Researcher: The target is a DUF2750 domain-containing protein from Neptuniibacter: MSQPSDIASILKMDSEQLYFHFVSEAVAQQQIWILMDHYGSVMLNTEDEDCVPVWPSQELAEAWATEEWGECKAEAIPLSKWYSNWTPGLEDDGFAVVICPIEDQDGVIAYADDLDAALRKKEQKVAKKNGS

The starting antibody Fv, numbered sequentially along each chain, is: VH: QVQLVQSGAEVKKPGASVKVSCKASGYTDDFVVTEWVRQAPRQGLEWMGEINDHWDEIRLNQKFKDRVTMTRDTSTSTVYMELSSLRSEDTAVYYCARPKFGIPMAYWGQGTLVTVSS VL: DIVMTQTPLSLSVTPGQPASISCRSSQSIHKKLGRIRLYWYLHKPGQPPQLLIYEVSKRASGVPDRFSGSGSGTDFTLKISRVEAEDVGVYYCMQADEDPATFGGGTKVEIK

Computed backbone of the complex, before any changes:
Amino acid sequence: MSQPSDIASILKMDSEQLYFHFVSEAVAQQQIWILMDHYGSVMLNTEDEDCVPVWPSQELAEAWATEEWGECKAEAIPLSKWYSNWTPGLEDDGFAVVICPIEDQDGVIAYADDLDAALRKKEQKVAKKNGS
Amino acid sequence: QVQLVQSGAEVKKPGASVKVSCKASGYTDDFVVTEWVRQAPRQGLEWMGEINDHWDEIRLNQKFKDRVTMTRDTSTSTVYMELSSLRSEDTAVYYCARPKFGIPMAYWGQGTLVTVSS
Amino acid sequence: DIVMTQTPLSLSVTPGQPASISCRSSQSIHKKLGRIRLYWYLHKPGQPPQLLIYEVSKRASGVPDRFSGSGSGTDFTLKISRVEAEDVGVYYCMQADEDPATFGGGTKVEIK
Repeated sequence: MSQPSDIASILKMDSEQLYFHFVSEAVAQQQIWILMDHYGSVMLNTEDEDCVPVWPSQELAEAWATEEWGECKAEAIPLSKWYSNWTPGLEDDGFAVVICPIEDQDGVIAYADDLDAALRKKEQKVAKKNGS
Repeated sequence: QVQLVQSGAEVKKPGASVKVSCKASGYTDDFVVTEWVRQAPRQGLEWMGEINDHWDEIRLNQKFKDRVTMTRDTSTSTVYMELSSLRSEDTAVYYCARPKFGIPMAYWGQGTLVTVSS
Repeated sequence: DIVMTQTPLSLSVTPGQPASISCRSSQSIHKKLGRIRLYWYLHKPGQPPQLLIYEVSKRASGVPDRFSGSGSGTDFTLKISRVEAEDVGVYYCMQADEDPATFGGGTKVEIK
């Protein structure tokens, strides 16, 4: 569970720092946070990509969800479902992921297979450190 | 892969009710919205409403709100649409459909022909 | 309810020639929650409808690049750059901006 000072320091990170923080937290918590509206997952457009925004915590997703997104719900997706469901679903439609957007940083855009690989690599690294 | 399998064709008399089922298989549990669309002979597509399990919400086309009931059975991944007080103009093919990443009606069932005749 | 008006009602097209289908909404379809909820579906004979174009201009997975969508406000267009025999069917625009979701009346595309 995040402390107030933890959130304040996260909100000062640049996009690359937020990416690594996201990967670390998603693996530690075994889940990824998204926003849902009444029709499904929130989707953002960039010039070139349709992207699902993701966050390392409920608090960060809710902090982003202001104004028209204020009625969206933050939802946790277990990492096992991300691997089995979300990665292939995103790939099928050519959708990307935007990692931890916050007020001052738009977030890194990652392809679904690249993010999947990064998460799995981090899991292996953590498993070796802790023993299986 | 998502598949939507609907119950078989039905023949009904005016004034009766019909209950059409839509069973989902595959990978849609995180986006459990089921929409219902019908098409009468030689006519276009008409949205009837949807049931949204995630928000515990039913949204109906006002045209049908007094005659349509939508329910679900989560243990069988099945959604039901029941249309009551049937009239001859309710003769149509009834489709269930589901969104993908908030894109409506991305997956469709095979359709269920409901014929209302005396 | 938002009324969606399609023209023409039918097209008879020589194979390999372009086709264009117009869809006009009775009110503007605005970007909400990052999306402009205007869609195109194809209903081929003997099959359920299928999604072609989402959010005005984006092709659904597996849809050939000869299909393109464009438009804004109240005026939207689907174009087929070279019509093929497999493109026969009825095309529908649809808005999901406001309840109820509504479809256009359909445009039947046939091969001459």

Modeller: Every structure and effect on binding here is a computational prediction, not a measurement.

Researcher: Is predicted binding worse or better with heavy Arg59→Ile / light Lys32→Leu?

Modeller: Worse. Heavy Arg59 only grazes target His38 and Tyr39, and light Lys32 target Glu68; the replacements touch even less. Target His38 also switches hydrogen-bond partner from heavy Glu57 to Glu50. These small shifts offer no clear cause.

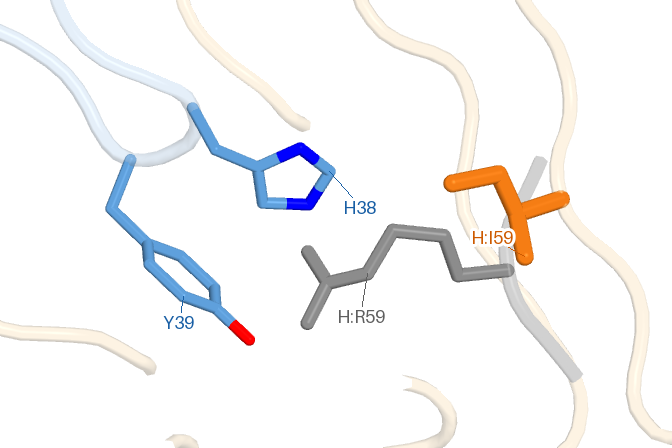
Heavy Arg59→Ile is shown by target His38 and Tyr39, with the old side chain gray, the new orange and the target blue. Only one of the repeated predictions is pictured each time, with dashes for its possible hydrogen bonds; the text follows the consensus of the predictions, so the two can differ.

Researcher: Does heavy Asp30→Tyr / heavy Glu50→Asn / light Gly34→Tyr retain less affinity than the running best?

Modeller: Yes, it is predicted to retain less. Heavy Tyr30 lies against target Ile77, Pro78 and Lys81, and light Tyr34 against target Leu44 and Trp64. Heavy Asn50 takes over Asn52's bond to the target His38 backbone. However, CDR-L1 loses hydrogen bonds to target Glu68 and Ser41, perhaps displaced by the added bulk.

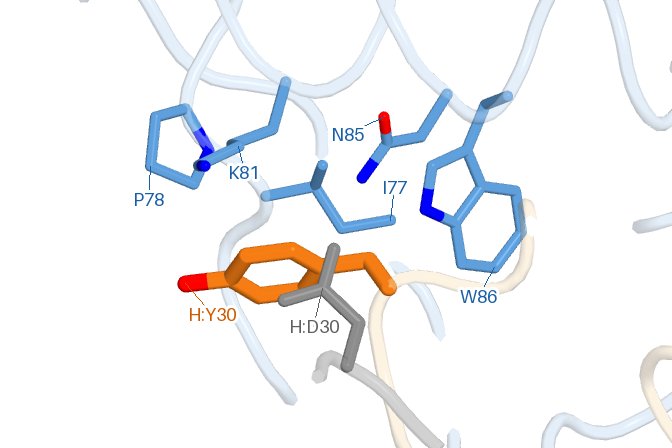
Heavy Asp30→Tyr is shown with target Ile77, Pro78 and Lys81.

Researcher: Does heavy Glu57→Arg / light Ser61→Asp outperform the running best?

Modeller: No, it underperforms in the prediction. Hydrogen bonds from heavy 57 to target His38 and from light 61 to the target Asp92 backbone disappear. The new aspartate also approaches target Asp93, which probably repels it.

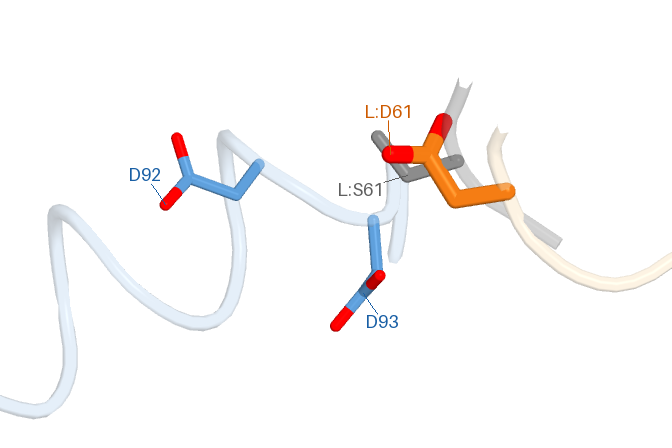
Light Ser61→Asp is shown with target Asp92 and Asp93.

Researcher: Is heavy Trp55→Phe / light Tyr54→Ile likely to harm binding?

Modeller: Yes, harm is predicted. Phenylalanine still touches target Asp37, His38 and Lys73 but, lacking the indole NH, loses the bond to Asp37's backbone. In the light framework, isoleucine gives up tyrosine's hydrogen bond to target Asp50 and contact with Phe95.

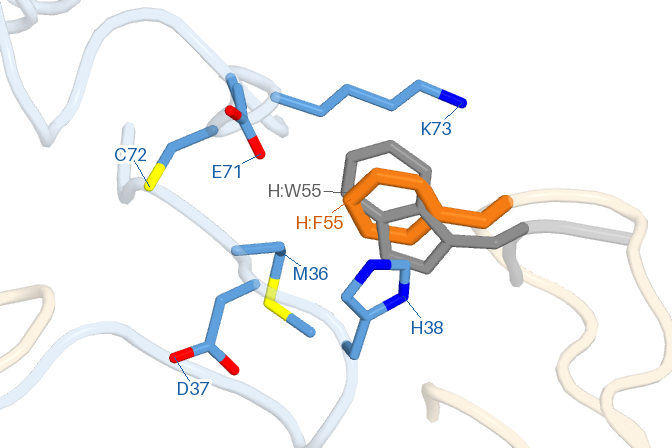
Heavy Trp55→Phe is shown with target Asp37, His38 and Lys73.

Researcher: True or false: heavy Tyr27→Thr / light Lys32→His / light Leu33→Asn changes binding very little.

Modeller: False; modelled binding deteriorates sharply. Heavy Thr27 misses target Ser84 and Asn85, where the tyrosine rests. The light replacements stay near target Glu68, but light Arg35 loses its bond to target Ser41, and heavy Glu57 its bond to target His38.

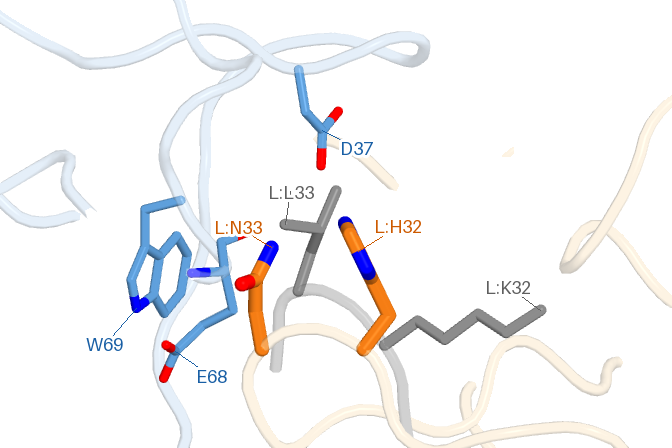
Light Leu33→Asn / light Lys32→His is shown with target Glu68 and Trp69.

Researcher: What would you expect heavy Tyr27→Gly / heavy Gly102→Tyr / light Glu55→Arg to do to binding?

Modeller: I would expect it to weaken greatly. This mutant cannot be placed reliably on the target, so contacts cannot explain it. A ring at heavy 102 might crowd target Tyr39 through Ser41, but that is conjecture.

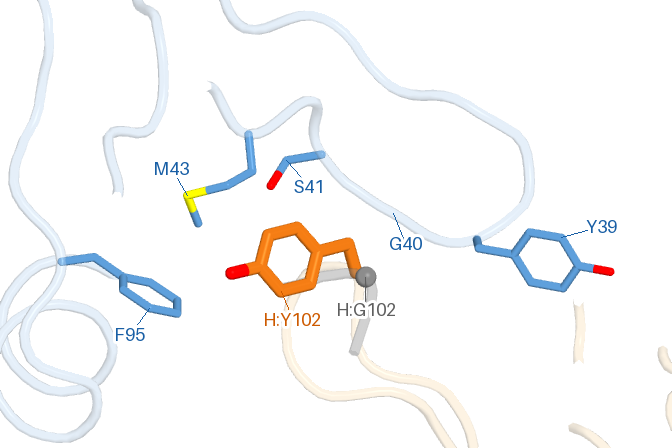
Heavy Gly102→Tyr is shown with target Tyr39, Gly40 and Ser41.

Researcher: Is predicted binding worse or better with heavy Asp30→Glu / heavy Phe101→Ser / light Leu33→Arg?

Modeller: Far worse. In CDR-H3, Phe101 covers a hydrophobic target patch of Met43, Trp86, Leu90 and Phe95; serine reaches only Phe95. Heavy Glu30 finds no lasting partner. Uncovering the patch may outweigh light Arg33's new salt bridges to target Asp37 and Glu71.

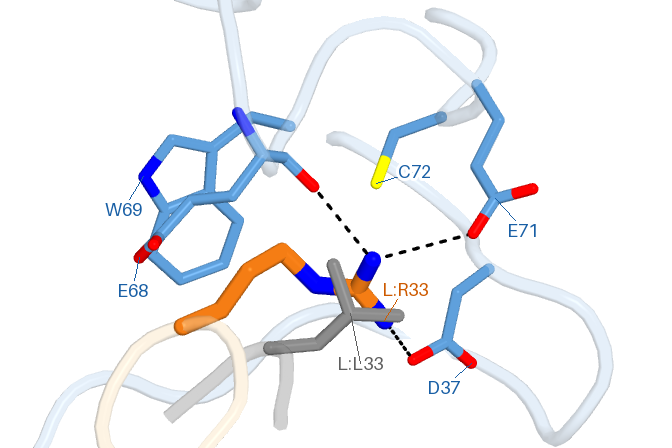
Light Leu33→Arg is shown with target Asp37, Glu68 and Glu71.

Researcher: Does heavy Thr28→Leu / heavy His54→Phe retain less affinity than the running best?

Modeller: No, it is predicted to hold more, and becomes the running best. Heavy 28, previously unengaged, bonds through its backbone to target Asn85. Heavy Phe54 gives up histidine's hydrogen bond to target Glu75 but lies across Met36, Lys73 and Glu75, whose aliphatic portions plausibly suit a nonpolar ring. Either replacement could be responsible.

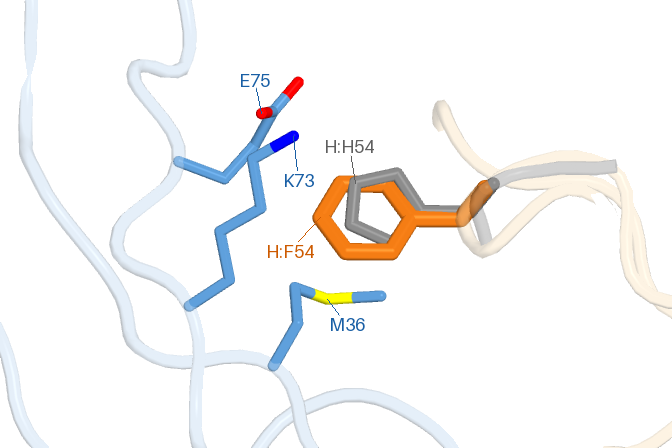
Heavy His54→Phe is shown with target Met36, Lys73 and Glu75.

Researcher: Does adding heavy Asp29→Tyr / heavy Gly102→Asn outperform that running best?

Modeller: No, it is predicted to underperform. Heavy Tyr29 newly reaches target Trp86, Gly89 and Leu90, and heavy Asn102 bonds to target Asp37 and Ser41. Heavy Tyr27 leaves target Asn85, and CDR-H3 repacks. With so much gained, the contacts do not readily explain the decline.

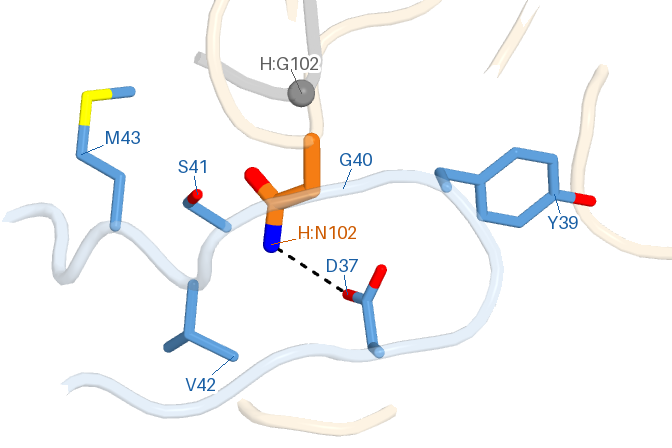
Heavy Gly102→Asn is shown with target Asp37, Tyr39 and Ser41.

Researcher: Is heavy Glu50→Ala / heavy Gly102→Lys / light Tyr54→Phe likely to be harmful?

Modeller: Yes, a large loss is predicted. Heavy Lys102 gains a salt bridge to target Asp37, but heavy Ala50 leaves target His38, and light Phe54 lacks the hydroxyl for target Asp50. CDR-L1 also loses its bonds to target Glu68 and Ser41.

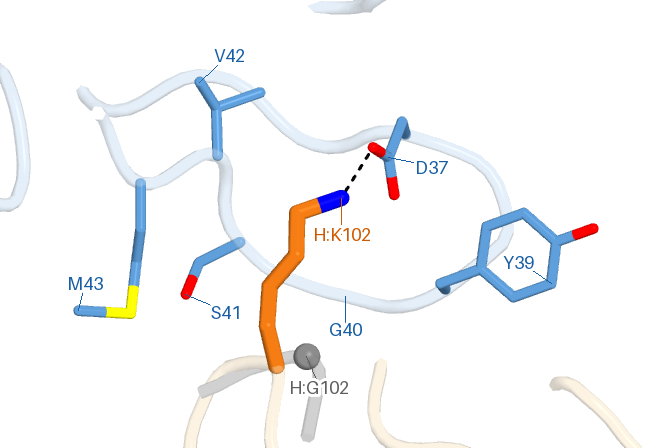
Heavy Gly102→Lys is shown with target Asp37, Ser41 and Met43.

Researcher: True or false: heavy Phe31→Asp / heavy Lys100→Ile / heavy Gly102→Ser changes binding very little.

Modeller: False; computed binding falls steeply. The serine bonds to the target Ser41 backbone, but aspartate abandons phenylalanine's contact with target Met36 and Gly40, and isoleucine cannot keep lysine's salt bridge to target Asp93.

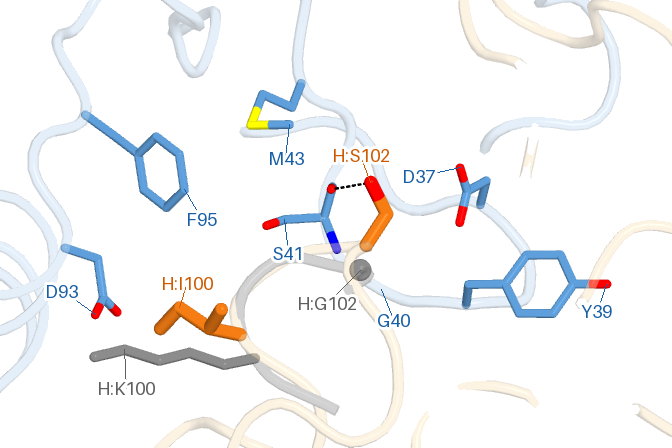
Heavy Gly102→Ser / heavy Lys100→Ile is shown with target Ser41, Asp93 and Phe95.

Researcher: What would you expect from heavy Lys100→Ile / light Arg35→Lys?

Modeller: Weaker predicted binding. Light 35 moves its hydrogen bond from the target backbone at Ser41 to Met43. The salt bridge to target Asp93 vanishes again, suggesting that it matters, though neither mutant isolates it.

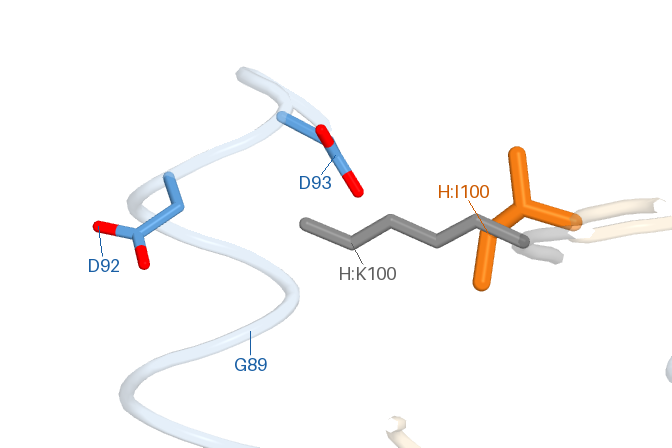
Heavy Lys100→Ile is shown with target Gly89, Asp92 and Asp93.

Researcher: Is modelled binding worse or better with heavy Gly102→Ser / light Leu33→Ile / light Ser61→Gly?

Modeller: Much worse. Heavy Ser102 bonds to target Ser41 while light Arg35 lets go of it. Light Ile33 keeps the backbone bond to target Glu68 but not the packing, and light Gly61 loses the bond to target Asp92. These changes hardly explain so large a drop.

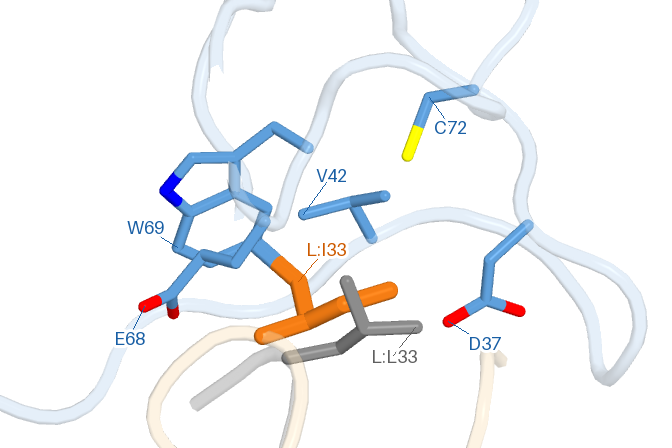
Light Leu33→Ile is shown with target Asp37, Glu68 and Trp69.

Researcher: Does heavy Asp30→Tyr / heavy Trp55→Asn retain less affinity?

Modeller: Yes, far less by prediction. Heavy 30 trades the running best's salt bridge with target Lys81 for contact with Trp86. Heavy Asn55 loses tryptophan's hold on target Asp37, His38 and Lys73, and heavy Phe54 comes away too, suggesting that the indole anchors CDR-H2.

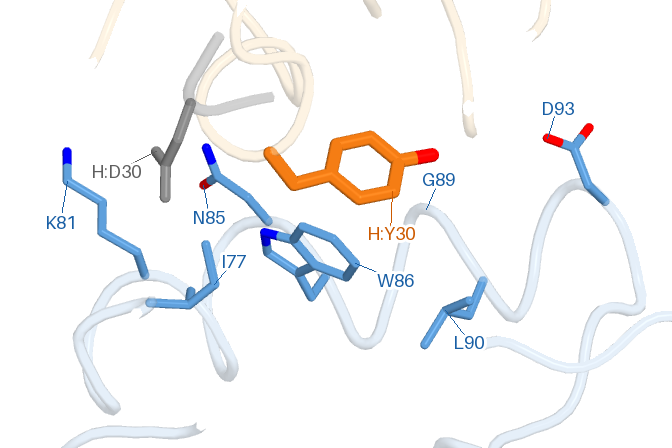
Heavy Asp30→Tyr is shown with target Lys81 and Trp86.

Researcher: Does heavy Tyr27→Asn / light Glu55→Ile outperform the running best?

Modeller: No, it is computed to underperform badly. Light Ile55 removes a like charge near target Asp50 and meets Asn45, but heavy Asn27 only brushes target Asn85, Pro88 and Gly89, where tyrosine sits snugly. Every mutant lacking heavy Tyr27 fares far worse, although always alongside other replacements.

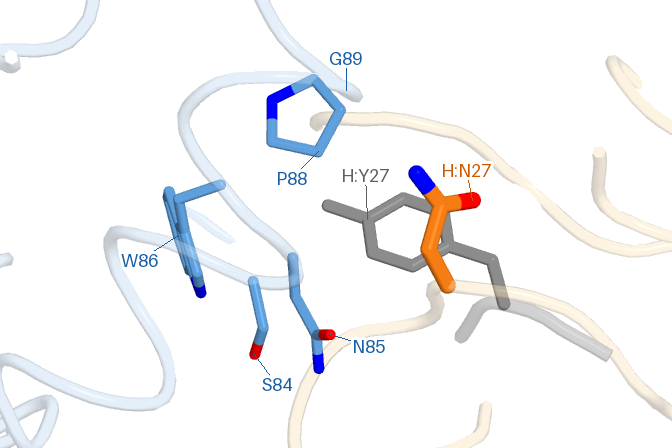
Heavy Tyr27→Asn is shown with target Asn85, Pro88 and Gly89.

Researcher: Is heavy Phe101→Leu / heavy Gly102→Asn / light Arg35→Lys likely to be harmful?

Modeller: No, a benefit is predicted, and it becomes the running best. Heavy Leu101 still covers target Met43, Trp86 and Phe95. Where glycine makes scant contact, heavy Asn102 lies along target Tyr39 through Val42 and bonds to Asp37 and Ser41, while light Lys35 releases target Ser41. The asparagine and lysine each appear in a losing mutant, so the gain may depend on the leucine or on the combination.

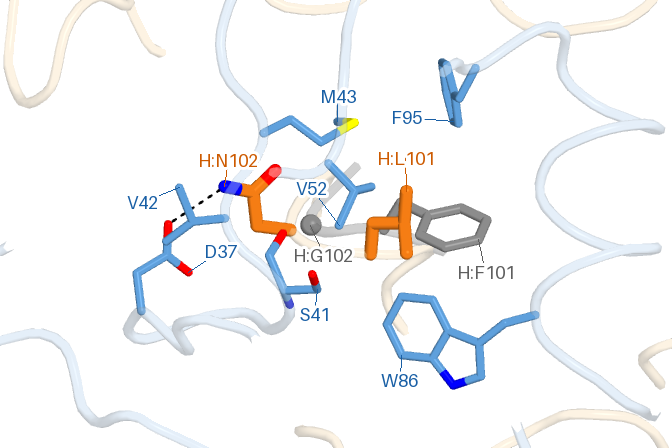
Heavy Phe101→Leu / heavy Gly102→Asn is shown with target Asp37, Ser41, Met43, Trp86 and Phe95.

Researcher: True or false: heavy Asp29→Gly / heavy Ile103→Trp / light Lys58→Asn changes binding very little.

Modeller: False; predicted binding deteriorates. Heavy 29 stays marginal, while heavy 103 moves from target Met43 to Asp50 and Phe95. Light Asn58 loses lysine's salt bridge to target Asp50, possibly leaving that acid poorly compensated.

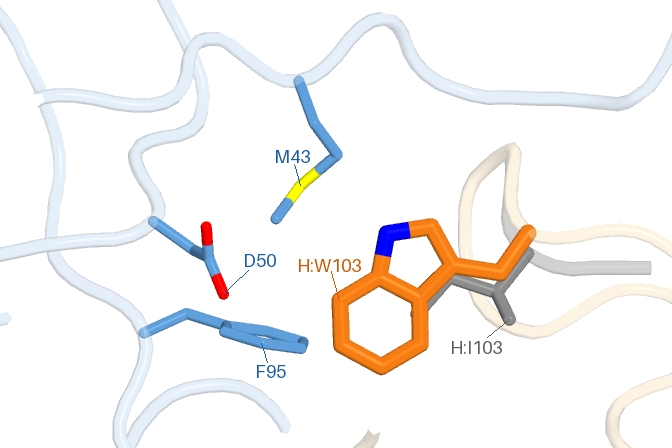
Heavy Ile103→Trp is shown with target Met43, Asp50 and Phe95.

Researcher: Which design is best overall?

Modeller: The one carrying heavy Thr28→Leu / heavy His54→Phe / heavy Phe101→Leu / heavy Gly102→Asn / light Arg35→Lys. It has a confidently modelled interface and is predicted to bind far better than the start: VH: QVQLVQSGAEVKKPGASVKVSCKASGYLDDFVVTEWVRQAPRQGLEWMGEINDFWDEIRLNQKFKDRVTMTRDTSTSTVYMELSSLRSEDTAVYYCARPKLNIPMAYWGQGTLVTVSS VL: DIVMTQTPLSLSVTPGQPASISCRSSQSIHKKLGKIRLYWYLHKPGQPPQLLIYEVSKRASGVPDRFSGSGSGTDFTLKISRVEAEDVGVYYCMQADEDPATFGGGTKVEIK

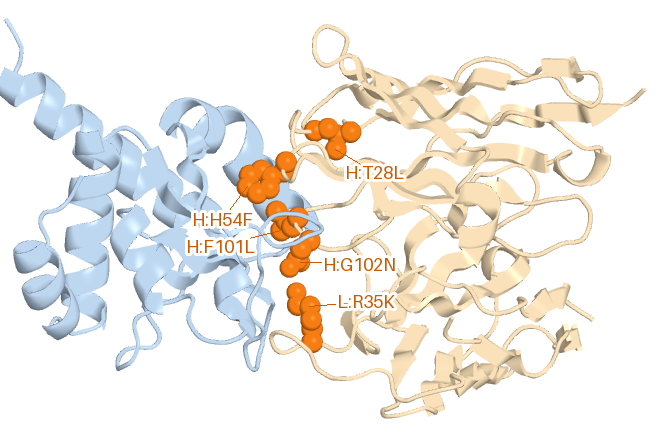
The final complex shows the target pale blue, the binder pale orange and the replaced side chains as orange spheres.

Researcher: What does this target want from a binder?

Modeller: Replacements come in groups, so individual roles are inferred. The predictions favor aromatics at heavy 31, 54 and 55 over target Met36 through His38 and Lys73, and keeping heavy Tyr27. They favor a hydrophobic heavy 101 against target Met43, Trp86 and Phe95, best as leucine paired with heavy Asn102 bonding to target Asp37 and Ser41.

The target's acids are best matched by heavy Lys100 at target Asp93, light Arg37 at target Asp37, and light Lys58 and Tyr54 at target Asp50, with light Leu33 against target Glu68 and Trp69.

The predictions disfavor small polar replacements for the aromatic anchors, broken salt bridges, an acid near target Asp93 and bulky residues at heavy 102. Extra contacts alone do not ensure better predicted binding.